# Fitting a minibinder to a DUF6455 domain

An arginine projects from a helix of the target, a DUF6455 domain-containing protein from Methyloceanibacter, offering a charged tip for hydrogen bonds and a long stem for packing. A 68-residue helical minibinder lies across it. All structures and changes in binding described here are computed from predicted interfaces, not measured.

Target sequence: MTDPKPELAGFHRQVLMEDMMETVGVEQFDVVDLDGGQSYIRARANCHACECKDACSNWLSANAAGDPQPFCPNASLFQTVKG

Starting binder: SKYVELIKSLASQTPSSKEAVYFIIDTIEVILNLVEKEPKVSKKEKRAVKRAGKKAVKKLKKEAKKLN

In silico complex, binder last:
Amino acid sequence: MTDPKPELAGFHRQVLMEDMMETVGVEQFDVVDLDGGQSYIRARANCHACECKDACSNWLSANAAGDPQPFCPNASLFQTVKG
Amino acid sequence: SKYVELIKSLASQTPSSKEAVYFIIDTIEVILNLVEKEPKVSKKEKRAVKRAGKKAVKKLKKEAKKLN
């Protein structure tokens, strides 16, 4: 399946970001509320550009829990929101 | 509404490529879904955000057509 736009690639990364946030205990809407949405927009851009999707997917599929992992470009943001 | 203002802020960006515009459109659509699902947001506010989002997407699609 080929479509003329990269919307599917963005969707796949959004699913990984949502799964990561759930796994580390961060509510998505809390990030949206944090600073007028700027951190959320940046987080989406970070995941979109991320080259660590295999490490992310592997860690999440291993039934992981707890703190954000160093491979994640959003680790410090998620840790800050989590507290 | 802070969510309406967020949508408007995204819509006011003027990226230089079709790809960047579509990423912003996708970001808007994700936020609309999050707002729609959030119980603490009133139905009135959800409708206002949805309307702002549709208007923003329409504007951004027009801008994307101007880009090669």

The binder's second helix runs past this arginine, R44, and target Y40. Its first helix meets target D33 and I41, and a loop helps cover target F29. Each candidate makes substitutions in the parent, the best binder so far.

## Candidate 1: V30→A

Binder V30, in the second helix, rests against target Q14 and Y40. With alanine, the modelled interface improves, and this candidate becomes the parent. A30 only grazes target Y40 and R44, so added packing does not explain the gain. Removing a β-branched side chain may favor the helix or ease crowding.

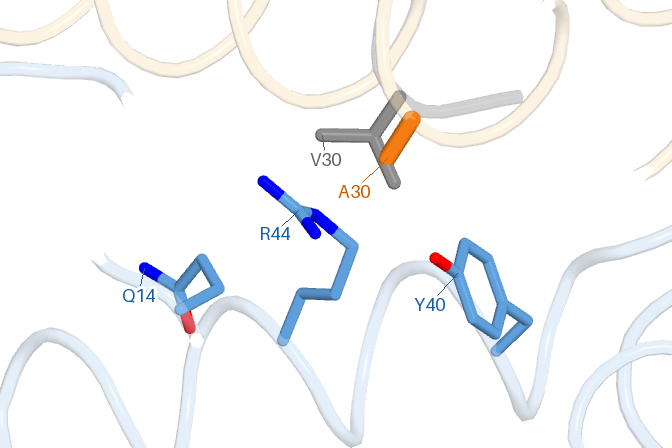
V30→A beside target Q14, Y40 and R44, with the old side chain gray, the new one orange and target residues blue. Only one of the repeated predictions is pictured each time, with dashes for its possible hydrogen bonds; the discussion ignores those that don't recur across predictions.

## Candidate 2: T27→E/E29→Q/L34→R

In the second helix, T27 hydrogen-bonds to target R44, L34 lies against target Q28 and Y40, and E29 has no lasting partner. The candidate is far less likely to bind, by the model, and is dropped. It cannot be placed reliably, perhaps because new charges intrude on closely packed positions.

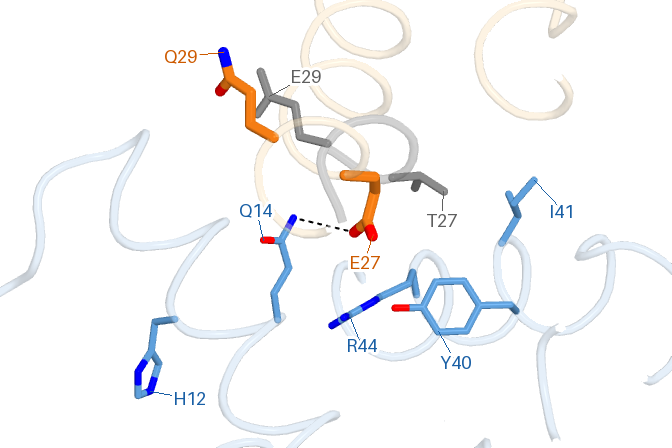
T27→E and E29→Q near target Q14, Y40 and R44.

## Candidate 3: S9→M/A30→L

S9, in the first helix, makes no consistent contact, while A30 skims target Y40 and R44. The pair outperforms the parent in silico and is carried forward. L30 settles against target Q14 and R44, and M9 brushes target Q38 and I41. The backbone of binder F23 gains a hydrogen bond to R44, although T27 loses its packing there. Leucine may supply reach without valine's branching near the backbone, but its contribution is not isolated.

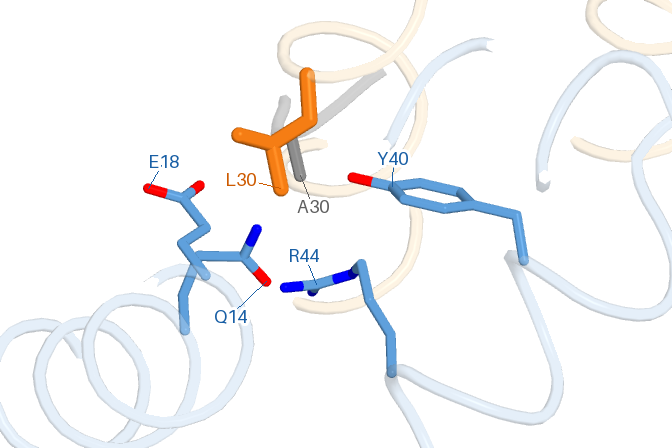
A30→L among target Q14, E18, Y40 and R44.

## Candidate 4: L6→Q

L6, in the first helix, covers target loop residues G36 and G37. Predicted binding is essentially unchanged, so leucine stays. Q6 covers the same glycines and reaches target Q38, suggesting that this exposed backbone accepts a neutral polar neighbor.

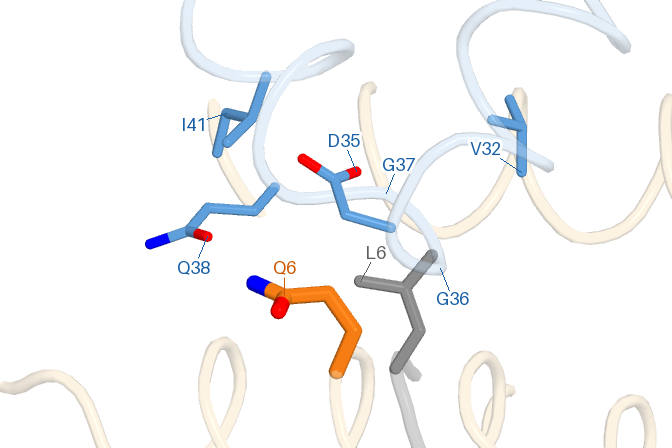
L6→Q beside target G36, G37 and Q38.

## Candidate 5: Y3→W/L10→S/E38→I

In the first helix, Y3 touches target F29 and hydrogen-bonds to target D33, while L10 meets target I41. Binder loop residue E38 also touches F29. The modelled interaction gets much weaker, and the parent stands. W3 contacts target F29 and V32 but lacks the hydrogen bond, S10 scarcely reaches I41, and I38 remains on F29. The lost bond and thinner hydrophobic cover could both contribute.

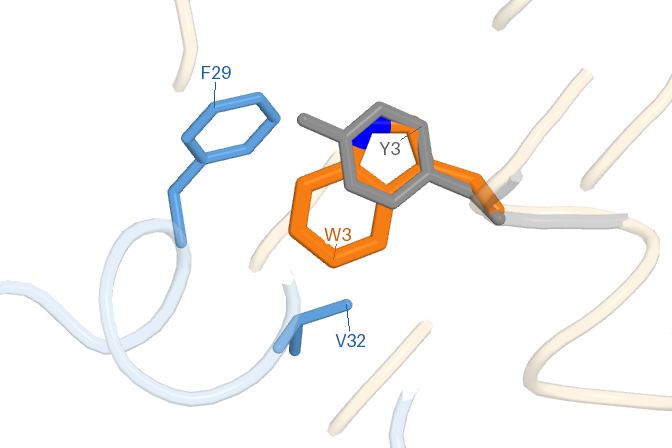
Y3→W near target F29 and V32, with the old binder laid onto the new pose.

## Candidate 6: K62→R

K62, in the third helix, has no stable contact with the target. The candidate performs about as well as the parent in silico and is not kept. R62 preserves the charge and also stays clear of the interface, which probably explains the tie.

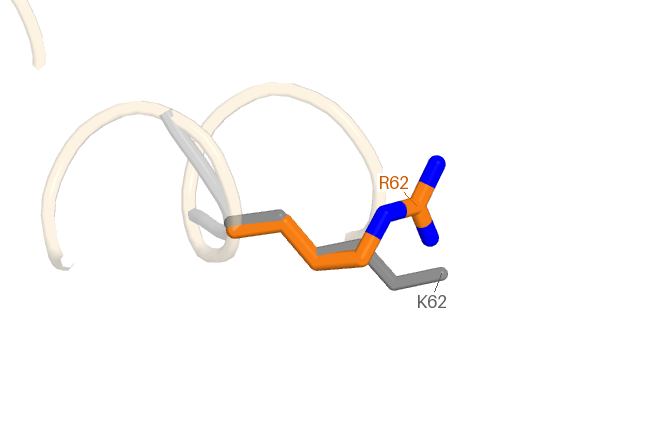
K62→R, with no target residue close enough to draw.

## Candidate 7: Y3→F/F23→L

Y3 bonds to target D33, and F23, in the second helix, spreads across target R44, A45 and H48. These substitutions are predicted to weaken binding greatly and are discarded. F3 touches target F29 and V32 but has no hydroxyl for D33. L23 retains only H48, losing the backbone bond to R44 as well. Seemingly conservative exchanges can remove specific contacts, and either may be responsible here.

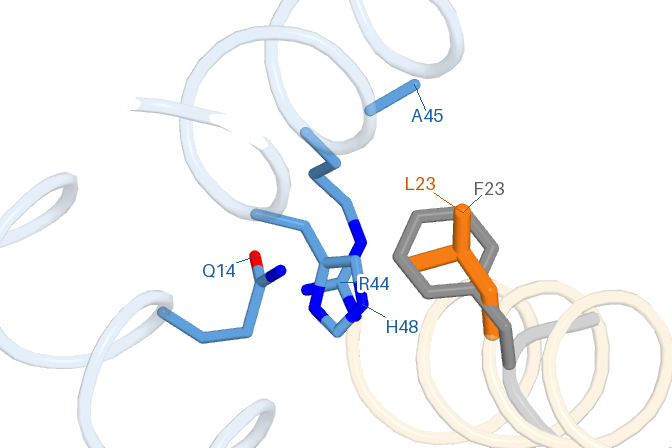
F23→L beside target R44, A45 and H48.

## Candidate 8: L30→Y

L30 sits against target Q14 and R44. With tyrosine, the modelled interface deteriorates sharply, so leucine remains. Y30 keeps both partners and hydrogen-bonds to target E18, but the binder shifts, breaking the F23 backbone bond to R44 and separating L34 from target Y40. The ring is probably too bulky for the original arrangement, costing more than its new bond returns.

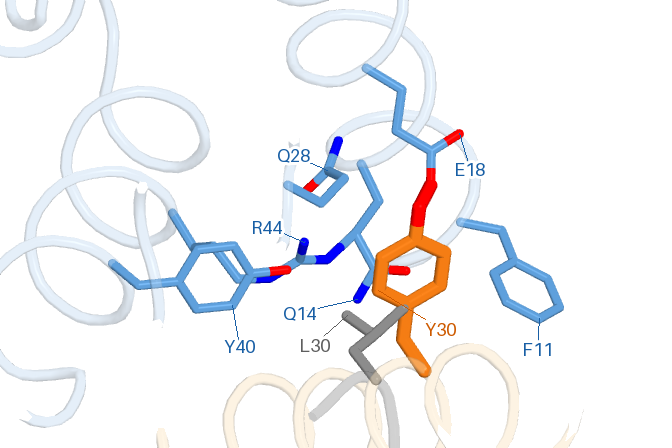
L30→Y among target Q14, E18, Y40 and R44.

## Candidate 9: K2→N/L30→N/E38→D

K2, in the first helix, forms a salt bridge with target D33. L30 contacts target Q14 and R44, and E38 meets target F29. The candidate underperforms badly in silico and is set aside. In a shifted pose, N2 loses the bridge, N30 trades its packing for a hydrogen bond to target R13, and D38 lies near D33. Charge repulsion plausibly compounds the lost contacts.

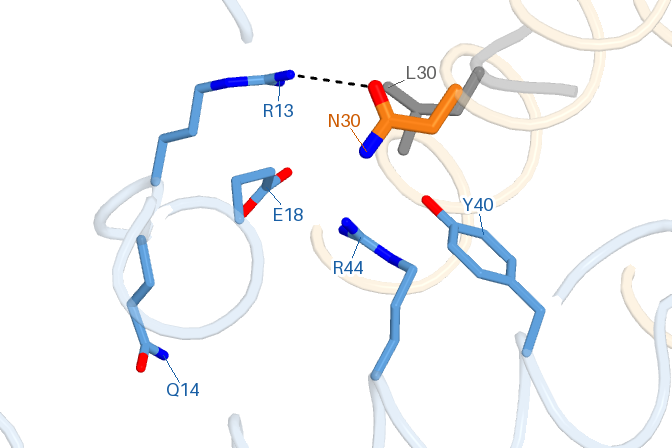
L30→N near target R13, Q14 and R44.

## Candidate 10: L6→E/F23→I

L6 lies over target G36 and G37, and F23 over target R44, A45 and H48. By the model, this candidate is much less likely to bind, and the parent is retained. No dependable pose emerges. A charge beside the glycines, loss of the flat ring, or both may be at fault.

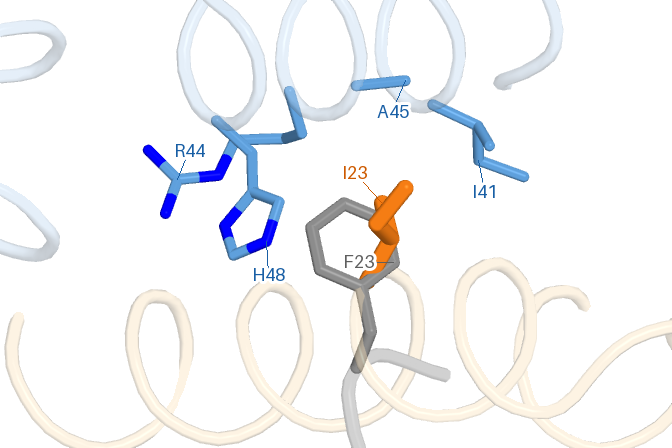
F23→I near target I41, R44, A45 and H48.

## Candidate 11: F23→T

Here the ring covering target R44, A45 and H48 is replaced alone. The modelled interaction becomes far weaker, so phenylalanine stays. The binder's placement is uncertain, but the loss can now be assigned to position 23. Threonine is probably too small and polar to cover this patch.

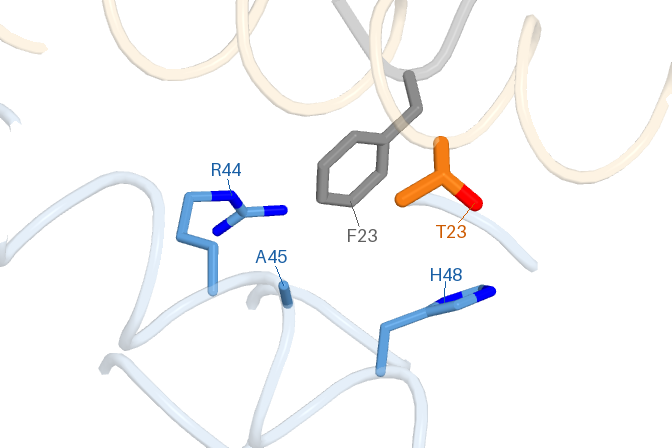
F23→T beside target R44, A45 and H48.

## Candidate 12: M9→A/F23→W/L30→I

M9 brushes target Q38 and I41, F23 covers target R44, A45 and H48, and L30 meets target Q14 and R44. The combination is predicted to weaken binding and is not adopted. A9 loses contact, while W23 and I30 keep their packing and add target I41 and Y40, respectively. The backbone bond to R44 disappears, suggesting that broader contact need not mean a better fit.

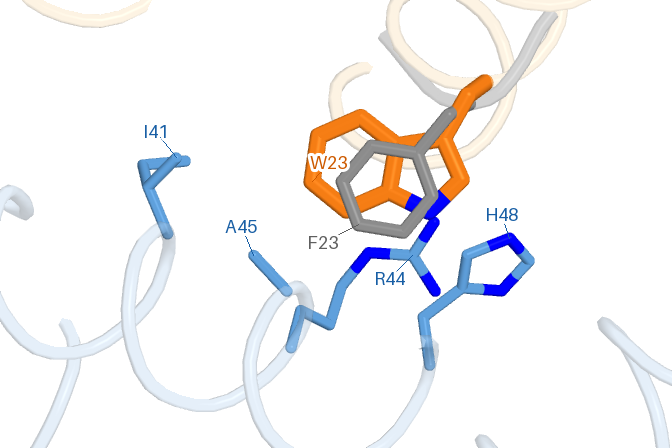
F23→W against target I41, R44, A45 and H48.

## Candidate 13: L6→K/F23→H/L34→R

L6 covers the target's loop glycines, F23 the patch around target R44, and L34 target Q28 and Y40. The modelled interface deteriorates severely, leaving the parent in place. H23 keeps the patch and bonds to R44, but the binder moves. K6 pairs with target D33, which K2 and Y3 release, and R34 meets target F29 and forms a salt bridge with target E27. The new charges may draw the binder into a poorer alignment.

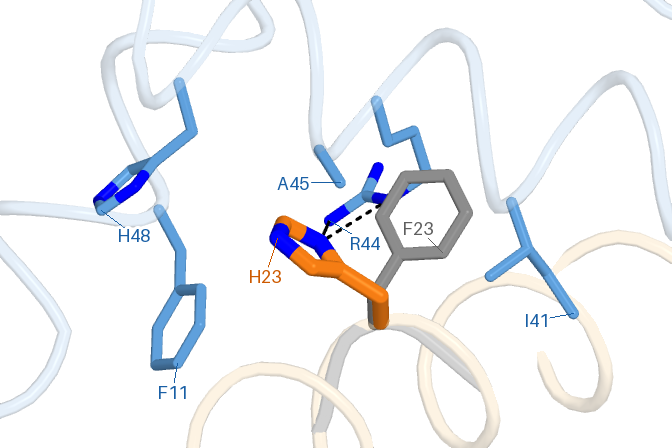
F23→H near target R44, A45 and H48, with the old binder laid onto the new pose.

## Candidate 14: Y3→I/L30→A/E38→P

Y3 and E38 both touch target F29, Y3 also bonds to target D33, and L30 meets target Q14 and R44. This set underperforms by a wide margin in silico and is dropped. I3 keeps only F29, A30 makes marginal contact, P38 disengages, and the F23 backbone bond is lost. Several losses probably add together.

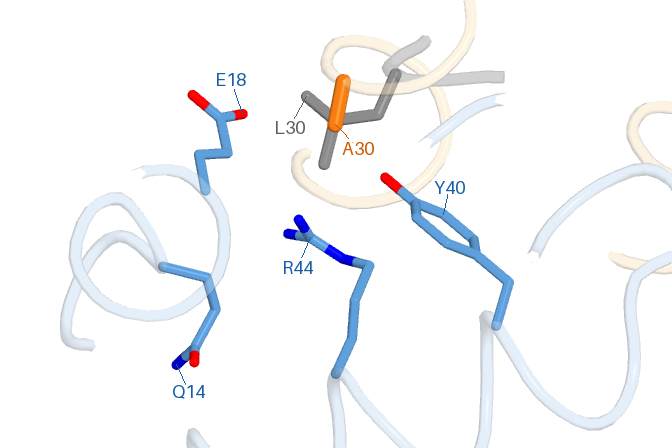
L30→A near target Q14, Y40 and R44.

## Candidate 15: Y3→H/L34→I/K40→R

Y3 engages target F29 and D33, L34 rests on target Q28 and Y40, and binder loop residue K40 just reaches target D30 and D33. The modelled interaction gets stronger, making this the new parent. H3 preserves both of tyrosine's contacts, I34 adds target F29 and V32, and R40 lies against F29 while forming a salt bridge with D30. Binder K2 also gains a hydrogen bond to the D33 backbone. Closer enclosure of F29 and better charge pairing may share the credit.

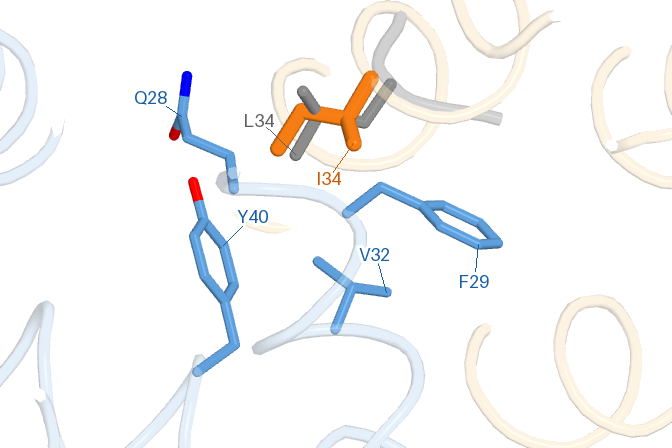
L34→I among target Q28, F29, V32 and Y40.

## Candidate 16: L30→A/E38→S/E63→K

L30 contacts target Q14 and R44, E38 touches target F29, and E63, in the third helix, has no regular partner. The candidate is less likely to bind, by the model, and the parent stands. S38 still meets F29 and K63 stays free, but A30 hardly reaches the target. The F23 backbone bond is lost, although binder D26 gains a salt bridge with R44. Reduced packing at position 30 is a plausible cause, though not an isolated one.

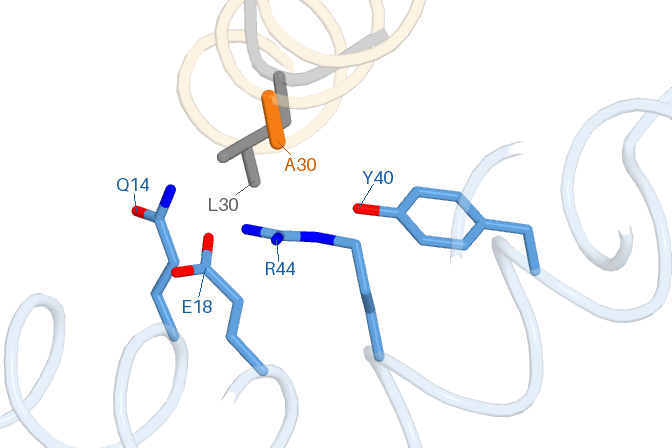
L30→A beside target Q14, E18, Y40 and R44.

## What this target wants from a binder

The best design is candidate 15, which carries Y3→H/S9→M/V30→L/L34→I/K40→R relative to the start. It far outperforms the starting binder in silico, and its interface is predicted with confidence.

Final binder: SKHVELIKMLASQTPSSKEAVYFIIDTIELILNIVEKEPRVSKKEKRAVKRAGKKAVKKLKKEAKKLN

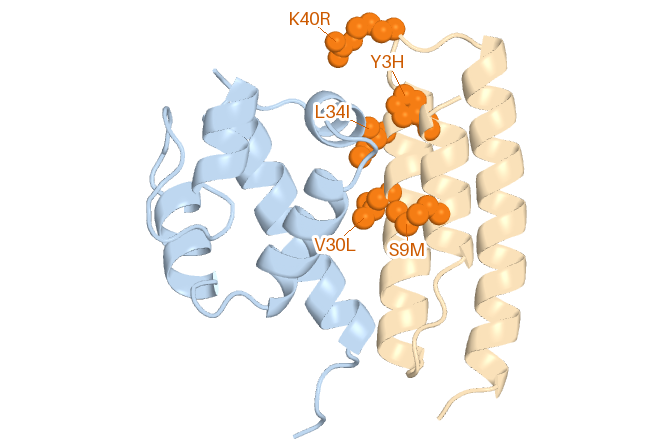
The final complex, with the target pale blue, the binder pale orange and side chains that differ from the start as orange spheres.

Around target R44, the predictions favor phenylalanine at binder position 23, a hydrogen-bonding threonine at 27 and leucine at 30. The F23 backbone bond to R44 appears when L30 arrives and vanishes in every candidate that replaces it, suggesting that the two positions work together.

Around target F29 and Y40, they favor aliphatic cover from binder I31, I34 and V41, with a ring at position 3 that can also hydrogen-bond to target D33. Binder K2 and R40 supply positive charges for target D33 and D30. Binder L10 covers target I41, and position 6 accepts leucine or glutamine.

The predictions disfavor threonine at 23 and tyrosine at 30, each tested alone. With less certainty, because the substitutions come in groups, they also argue against other replacements for F23, charges at positions 6, 27 and 34, and giving up the polar contacts to target D33.